The target is a DUF2004 domain-containing protein from Bacillaceae.

Target sequence: MESIQLFTKFMGLHADTAIDERKISFESTELYQDEIDEKLIPIMHLKQLPNPIQFDTLLYEDDKGNDWIAGIVVNPATNVREYIVLIHNGQPIVNEFLL

Starting nanobody, numbered sequentially along its chain: QVQLVESGGGLVQAGGSLRLSCAASGITLSKSWNAWYRQDPGKQRALVARITNGGSTNYDDSVKGRFTISRDNAKNTVHLQMNSLKPEDTAVYYCNALDIRIFKGYWGQGTQVTVSS

Structure prediction before any mutation:
């Protein structure tokens, strides 16, 4: 499942709001584990992830002033999405491995 | 400690130009998404322009073709070039930075732009 589809799936699990995918901002960045703050991804989880990672950052703002930010860890060797962080209005609500 | 300082606002006649600047300290803008928002009295802040850490840009439809967002990673600054200004562009403009390594956002104090007819 691609990062945009994962983002919309996880937003849909936590909000009953129609999502306009054309409003999603997206960037993919190579990061090394020592560049990732432990408050974003706990070090116990990071150690189970590749190094470096492809970090997909996604942002969605609705018309009511709510924002959603996701970080999706992509294994650069396999292109598999392995982890997601989801933040809603500044509050982390998801930190989990993807299977 | 993160600090964002806007400058370049002021009073300008319709059709004129302004260049807003945002100087950042305590945060690396090459690892952040940067944006300019505007706020009208009694309204929520609205996105004007965004530039990702990779350089991709997005603009509100009302400013497309007139405004340009840019970032100077070496100077750690973000700019908004505002051309063909209209009275409806009058607002307080805020610099915003989202650090992608922690997903924390920071705001400047705002700079007033006033466009007279």
């Amino acid at each position: 499942m691609e990062s945009i589809q994962l983002f919309t799936k996880f937003m849909g699990l936590h909000a009953d709001t129609a999502i306009d995918e054309r409003k999603i901002s997206f960037e993919s960045t190579e990061l090394y584990q020592d560049e990732i703050d432990e408050k974003l991804i706990p070090i116990m989880h990071l150690k189970q992830l590749p190094n470096p990672i492809q970090f997909d950052t996604l942002l969605y703002e609705d018309d009511k002033g709510n924002d959603w930010i996701a970080g999706i860890v992509v294994n650069p060797a396999t292109n598999v999405r392995e982890y997601i962080v989801l933040i809603h209005n500044g509050q982390p609500i998801v930190n989990e491995f993807l299977l | 400690q993160v600090q964002l300082v806007e400058s370049g606002g002021g009073l300008v006649q319709a059709g004129g130009s302004l260049r807003l600047s945002c100087a950042a300290s305590g945060i690396t803008l090459s690892k952040s998404w940067n944006a300019w928002y505007r706020q009208d009295p009694g309204k929520q802040r609205a996105l004007v322009a965004r530039i990702t850490n990779g350089g991709s840009t997005n603009y509100d439809d009302s400013v497309k073709g007139r405004f340009t967002i840019s970032r100077d990673n070496a100077k750690n600054t973000v700019h908004l070039q505002m051309n063909s200004l209209k009275p409806e562009d009058t607002a307080v403009y805020y610099c915003n930075a989202l650090d992608i390594r922690i997903f924390k956002g920071y705001w400047g104090q705002g700079t007033q732009v006033t466009v007279s007819s």

Every gain, loss and structure described here is a computational estimate, not a measurement.

The starting nanobody is the incumbent. Its R50, in CDR2, lies against target L59 and forms a salt bridge with E61, while its I100, in CDR3, rests on target T29. Up, down or flat: how does R50Y/I100V affect predicted binding? Sharply down, with no reliable pose. Tyrosine cannot supply the charge that pairs with E61, and valine is shorter than isoleucine, so either could contribute.

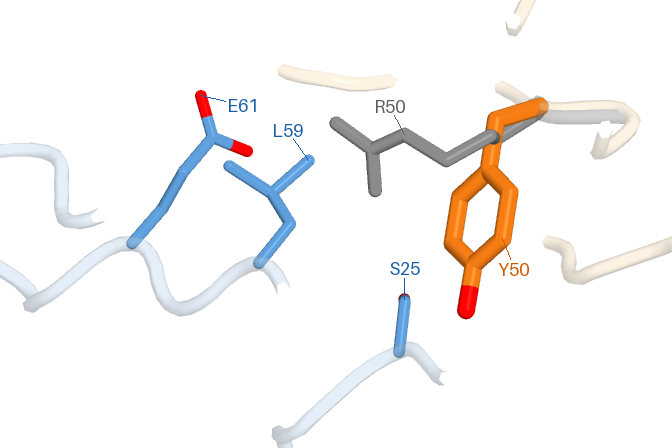
R50Y, laid onto the earlier pose, is shown with target S25, L59 and E61, with the old side chain gray, the new one orange and target residues blue. These views use one predicted model apiece and draw its polar contacts as dashes; the text follows the consensus of the predictions, so the two can differ.

The binder's W33, in CDR1, covers target strand residues S25, F26, E27, T57 and L59, and its N53, in CDR2, hydrogen-bonds to target T29. Is W33H/N53Y predicted to be the better binder? No, it is predicted to be far worse. The nanobody docks differently, with H33 only grazing target D37 and Y53 brushing G90. Losing both a broad ring and a polar contact probably unseats it.

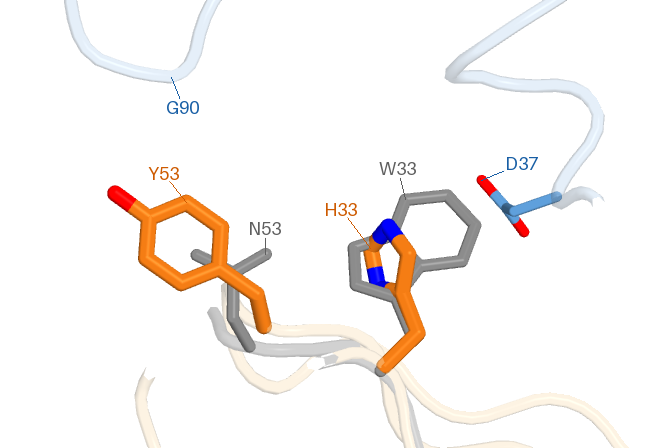
W33H/N53Y is shown with target D37 and G90, with the old binder laid onto the new pose.

The binder's F103, in CDR3, sits in a largely hydrophobic pocket of target L40, F55, T57, I69, A70, G71 and I87. True or false: W33V/F103L, which also replaces the tryptophan on the strands, would outperform the incumbent. False, it is predicted to fall far short. V33 reaches only target L59, while L103 keeps L40, F55, I69 and I87. The pose shifts, and binder Y37 and R50 lose their hold on target E61. The mutations share the result, though valine preserves little of the tryptophan's footprint.

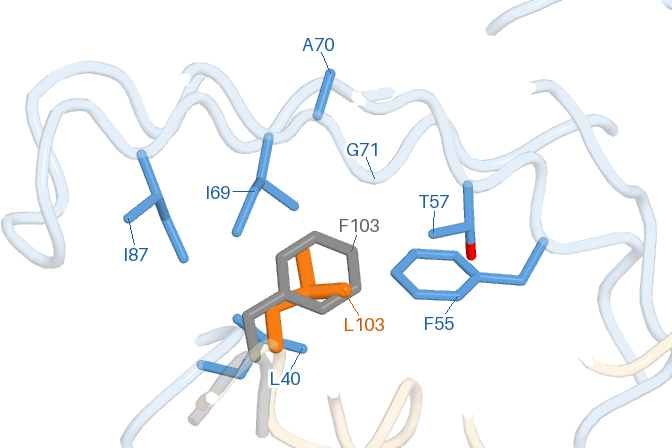
F103L is shown with target L40, F55, T57, I69, A70, G71 and I87.

Next to I100, the binder's R101 leans on target E35 and makes a backbone-to-backbone hydrogen bond with D37. Does I100S/R101P do anything to binding? Yes, it is predicted to weaken it greatly, and no dependable pose emerges. Serine offers target T29 little nonpolar surface, while proline lacks a backbone NH and may distort the loop.

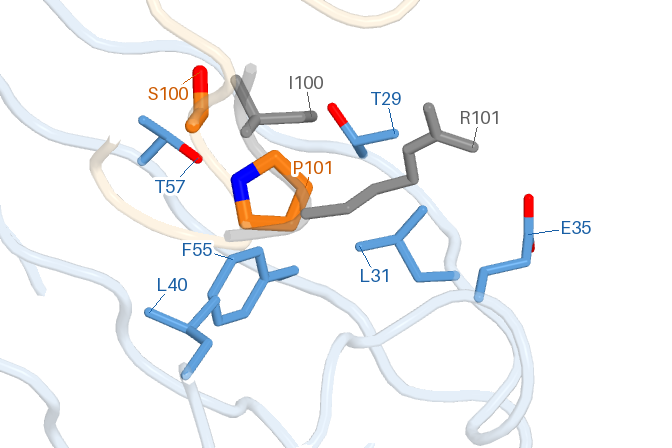
I100S/R101P, laid onto the earlier pose, is shown with target T29, L31, E35, L40, F55 and T57.

The binder's N58, in CDR2, just grazes target S25, and its I102, in CDR3, rests against target D37. True or false: N58P/I102V binds less tightly than the incumbent. True, by prediction. P58 makes no lasting contact, V102 still meets D37, and binder K104 now lies near target K39. Repulsion between these lysines, or strain from proline, could explain the loss.

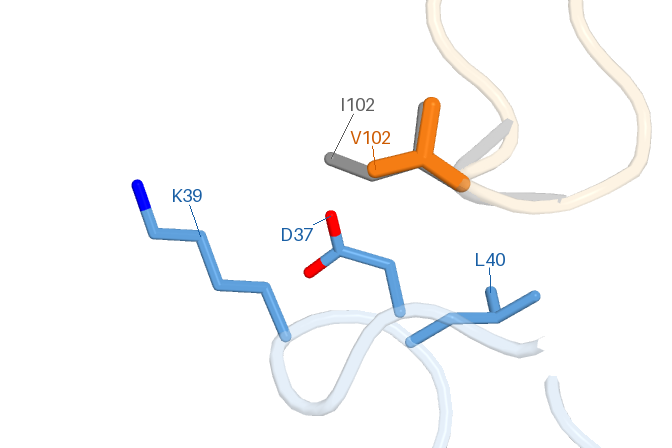
I102V is shown with target D37, K39 and L40.

Imagine the incumbent with N53T/I100P, changing two binder residues that meet target T29. How would its affinity compare? Predicted affinity is much lower, and the placement is uncertain. Threonine may be too short to keep the asparagine's hydrogen bond, and proline may reshape CDR3.

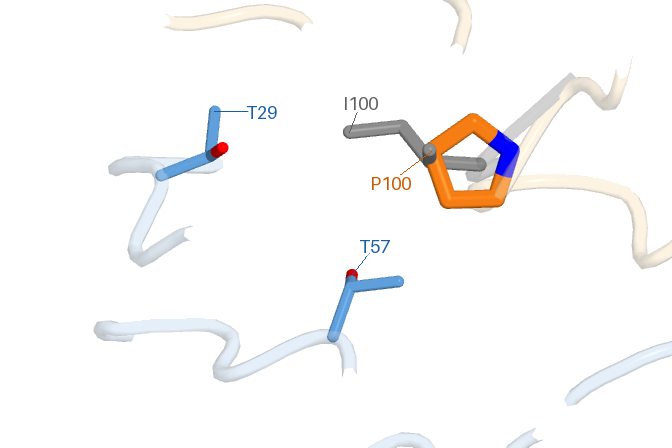
I100P, laid onto the earlier pose, is shown with target T29 and T57.

The binder's G54, in CDR2, lightly touches target E27. Up, down or flat: what does G54K/I100P, again replacing the isoleucine on target T29, do to predicted binding? Far down, without a trustworthy pose. Both variants with P100 fare badly, which casts suspicion on the proline, but losing a flexible glycine could also hurt.

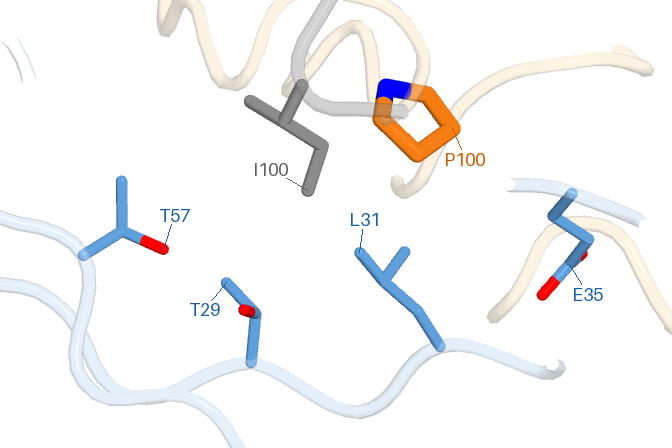
I100P is shown with target T29, L31, E35 and T57.

In CDR3, the binder's L98 lies against target I69, and I100 against T29. Is L98K/I100V predicted to bind better? No, much worse, and the complex has no settled arrangement. A charge beside nonpolar I69 is a plausible liability, although the valine's share is unknown.

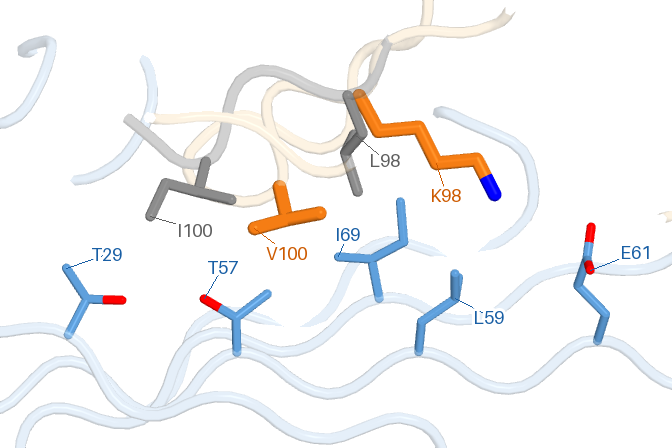
L98K/I100V, laid onto the earlier pose, is shown with target T29, T57, L59, E61 and I69.

True or false: I100N/R101L, altering the binder's contacts with target T29, E35 and D37, would beat the incumbent. False, it is expected to do far worse, with no convincing pose. Asparagine makes a hydrophobic contact polar, and leucine removes a positive charge beside acidic residues; both may matter.

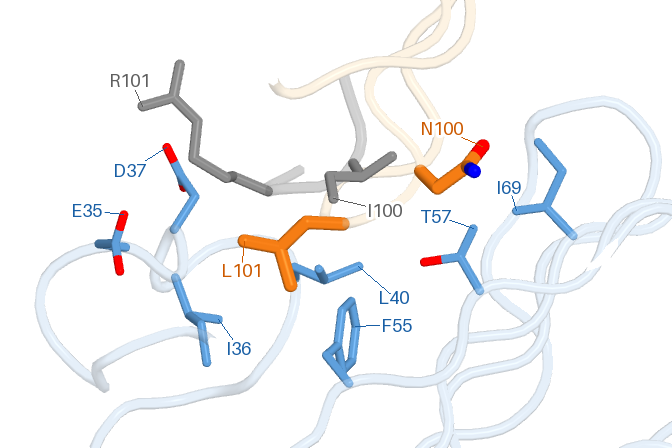
I100N/R101L, laid onto the earlier pose, is shown with target E35, I36, D37, L40, F55, T57 and I69.

Does N58G/R101H, which changes the binder's light contact with target S25 and its arginine at E35 and D37, affect binding at all? Yes, the predicted weakening is large, and the pose is unreliable. Histidine is shorter than arginine and mostly uncharged, so it probably suits this acidic patch less well. Glycine may also loosen CDR2.

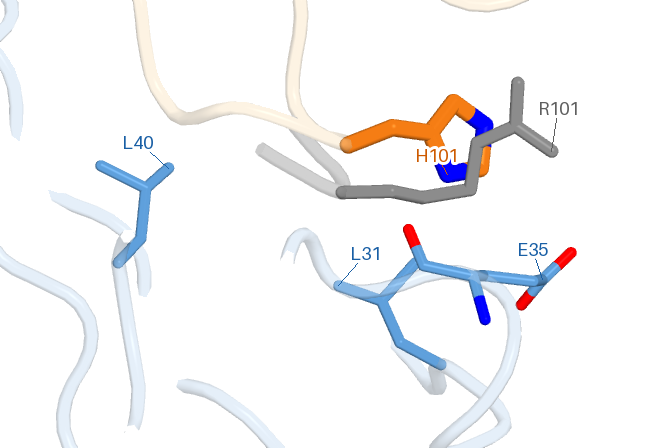
R101H is shown with target L31, E35 and L40.

The binder's T52, in CDR2, presses against target E27 and hydrogen-bonds to it, while N53 bonds to target T29. True or false: T52D/N53G binds less tightly than the incumbent. True, the model has it weaker. In a different pose, D52 forms a salt bridge with target K39, and G53 has no stable partner. Aspartate would likely repel E27 in the original position, and glycine has no side chain to offer T29.

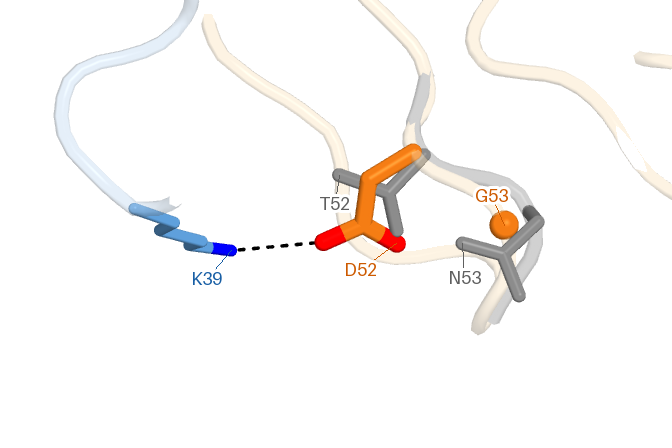
T52D/N53G is shown with target K39, with the old binder laid onto the new pose.

Suppose the incumbent gains W33K/I102K, replacing its tryptophan on the target's strands and its isoleucine on target D37. How would affinity compare? It is predicted to be far lower, with no clear docking position. Although acidic residues lie near both sites, flexible lysines seem poor substitutes for this nonpolar packing.

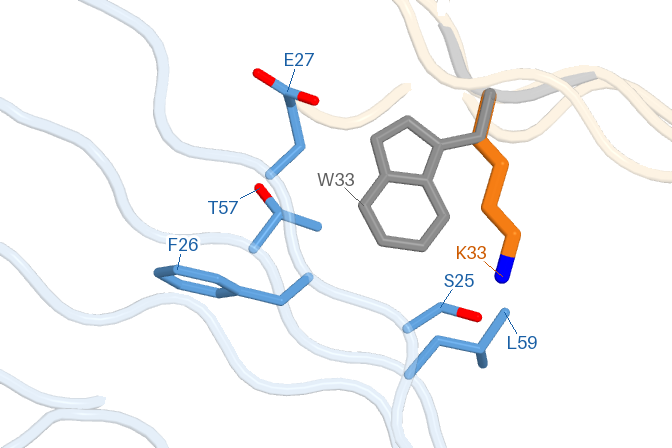
W33K, laid onto the earlier pose, is shown with target S25, F26, E27, T57 and L59.

The binder's N34, in CDR1, has no steady contact with the target, whereas F103 occupies the hydrophobic pocket. Up, down or flat for N34T/F103Y? Up, by prediction, and this variant becomes the incumbent. Y103 keeps the phenylalanine's contacts and adds hydrogen bonds to target T57 and the backbone of A70. Satisfying its hydroxyl may let tyrosine fit comfortably here. T34 makes no steady contact either, but an indirect contribution cannot be excluded.

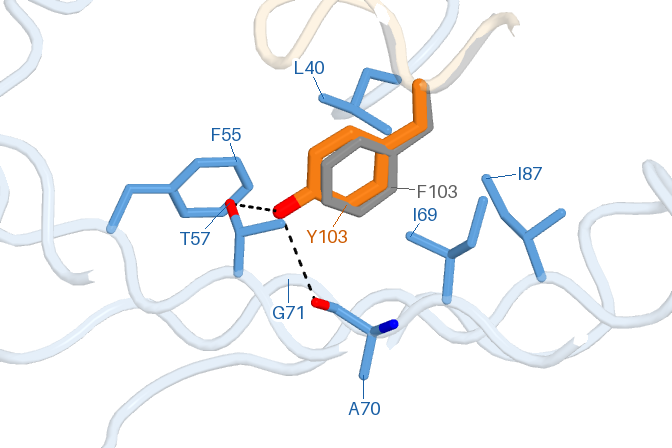
F103Y is shown with target L40, F55, T57, I69, A70, G71 and I87.

The binder's G54 skims target E27, and Y103 now fills the pocket, bonding to target T57 and A70. Is G54Y/Y103R predicted to improve on the incumbent? No, it is predicted to be much worse and lacks a credible pose. Burying arginine among nonpolar residues is probably costly, and tyrosine may crowd the glycine's position.

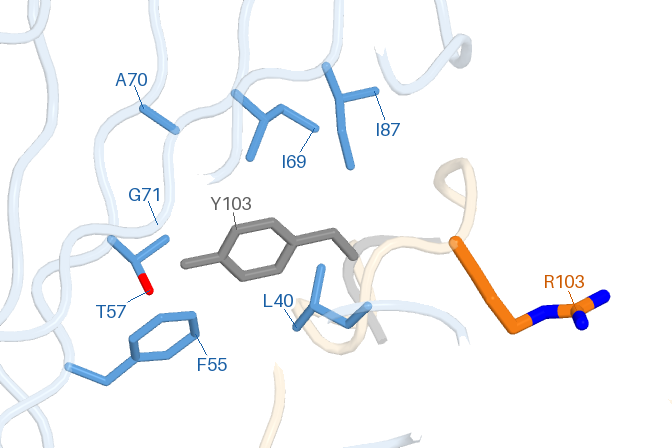
Y103R, laid onto the earlier pose, is shown with target L40, F55, T57, I69, A70, G71 and I87.

True or false: R101F/Y103I, replacing the binder's arginine at target E35 and D37 and its pocket tyrosine, would outperform the incumbent. False, it is predicted to trail badly, with its position unresolved. Phenylalanine gives up the positive charge, and isoleucine, branched close to the backbone, may fit the pocket awkwardly.

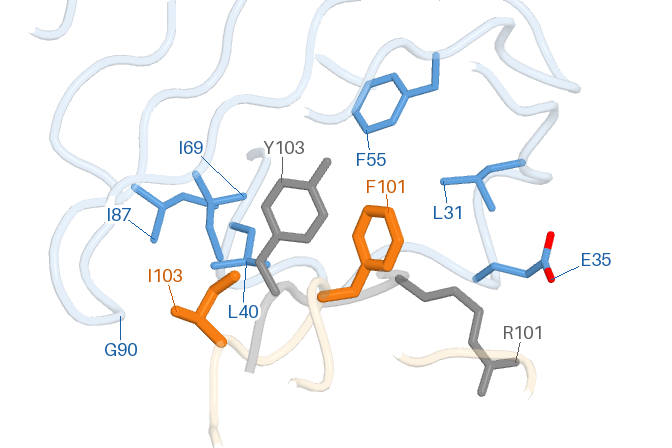
R101F/Y103I is shown with target L31, E35, L40, F55, I69, I87 and G90.

The binder's L29, in CDR1, makes no lasting target contact, while Y103 both packs and hydrogen-bonds in the pocket. Does L29F/Y103L do anything to binding? Yes, it is predicted to strengthen it, making this the new incumbent. L103 rests against target L40, F55, I69 and I87 without the tyrosine's hydrogen bonds, so those appear dispensable. F29 has no steady target contact, but binder K31 now packs against target L31, perhaps because CDR1 settles differently. Neither mutation can take sole credit. Leucine's fit here also points to W33V as the likelier problem in W33V/F103L.

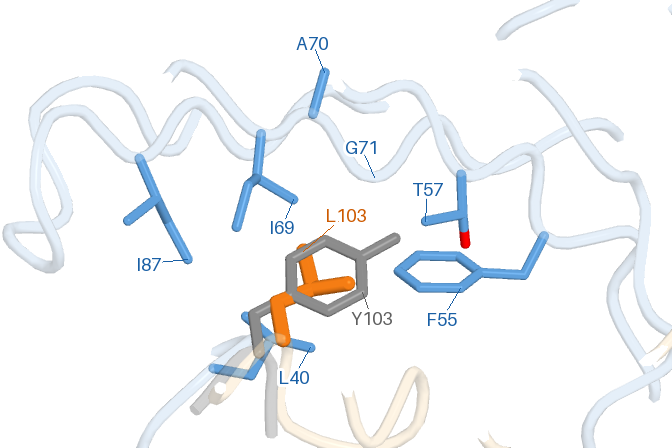
Y103L is shown with target L40, F55, T57, I69, A70, G71 and I87.

The binder's K31, in CDR1, lies along target T29 and L31 and forms a salt bridge with E35, while T52 packs and hydrogen-bonds with target E27. True or false: K31Y/T52K binds less tightly than the incumbent. True, as modelled, so the incumbent stays. Y31 touches target L31 and E35, with a hydrogen bond replacing the salt bridge. K52 lies against target E27 and bonds to the backbone of F26. The backbones of binder N53 and G54 gain bonds to E27, but binder R50 and S56 lose theirs to target S25 and E27, respectively. The new bonds apparently do not make up for the lost ones and the salt bridge.

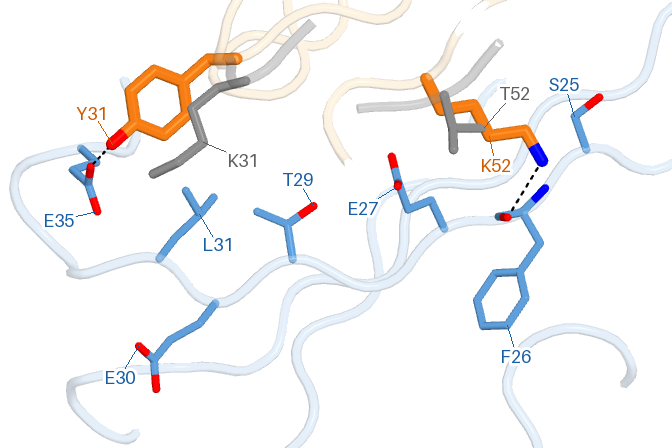
K31Y/T52K is shown with target S25, F26, E27, T29, E30, L31 and E35.

The best design overall carries L29F/N34T/F103L relative to the start. It is predicted to bind far better than the starting nanobody, and its interface is modelled with confidence.

Final sequence: QVQLVESGGGLVQAGGSLRLSCAASGITFSKSWTAWYRQDPGKQRALVARITNGGSTNYDDSVKGRFTISRDNAKNTVHLQMNSLKPEDTAVYYCNALDIRILKGYWGQGTQVTVSS

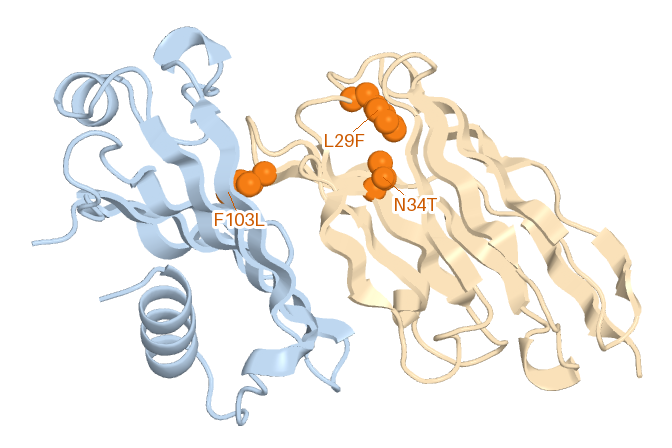
The final complex is shown with the target pale blue, the binder pale orange and the side chains that differ from the start as orange spheres.

The predictions favor a binder that anchors CDR3 in the pocket of target L40, F55, I69 and I87. Leucine or tyrosine at binder position 103 appears in the improved designs, accompanied by T34 and, in the best, F29, both without steady target contacts. The rest of the nonpolar packing comes from the binder's broad W33 across the strands, L98 on target I69, I100 on target T29 and T57, and I102 on target D37.

Around this core, they favor positive side chains at acidic sites: binder K31 and R101 at target E35, and binder R50 at target E61, supported by Y37. Small polar residues suit the binder's CDR2, where T52 and S56 bond to target E27 and N53 to target T29. Binder Q44 adds bonds to the backbone of target K64 and G65.

The predictions discourage replacing W33, I100 or R101, putting proline in CDR3, placing charges at binder positions 98 or 103, and setting an acid opposite target E27. Because every variant pairs two mutations, each of these preferences is an inference.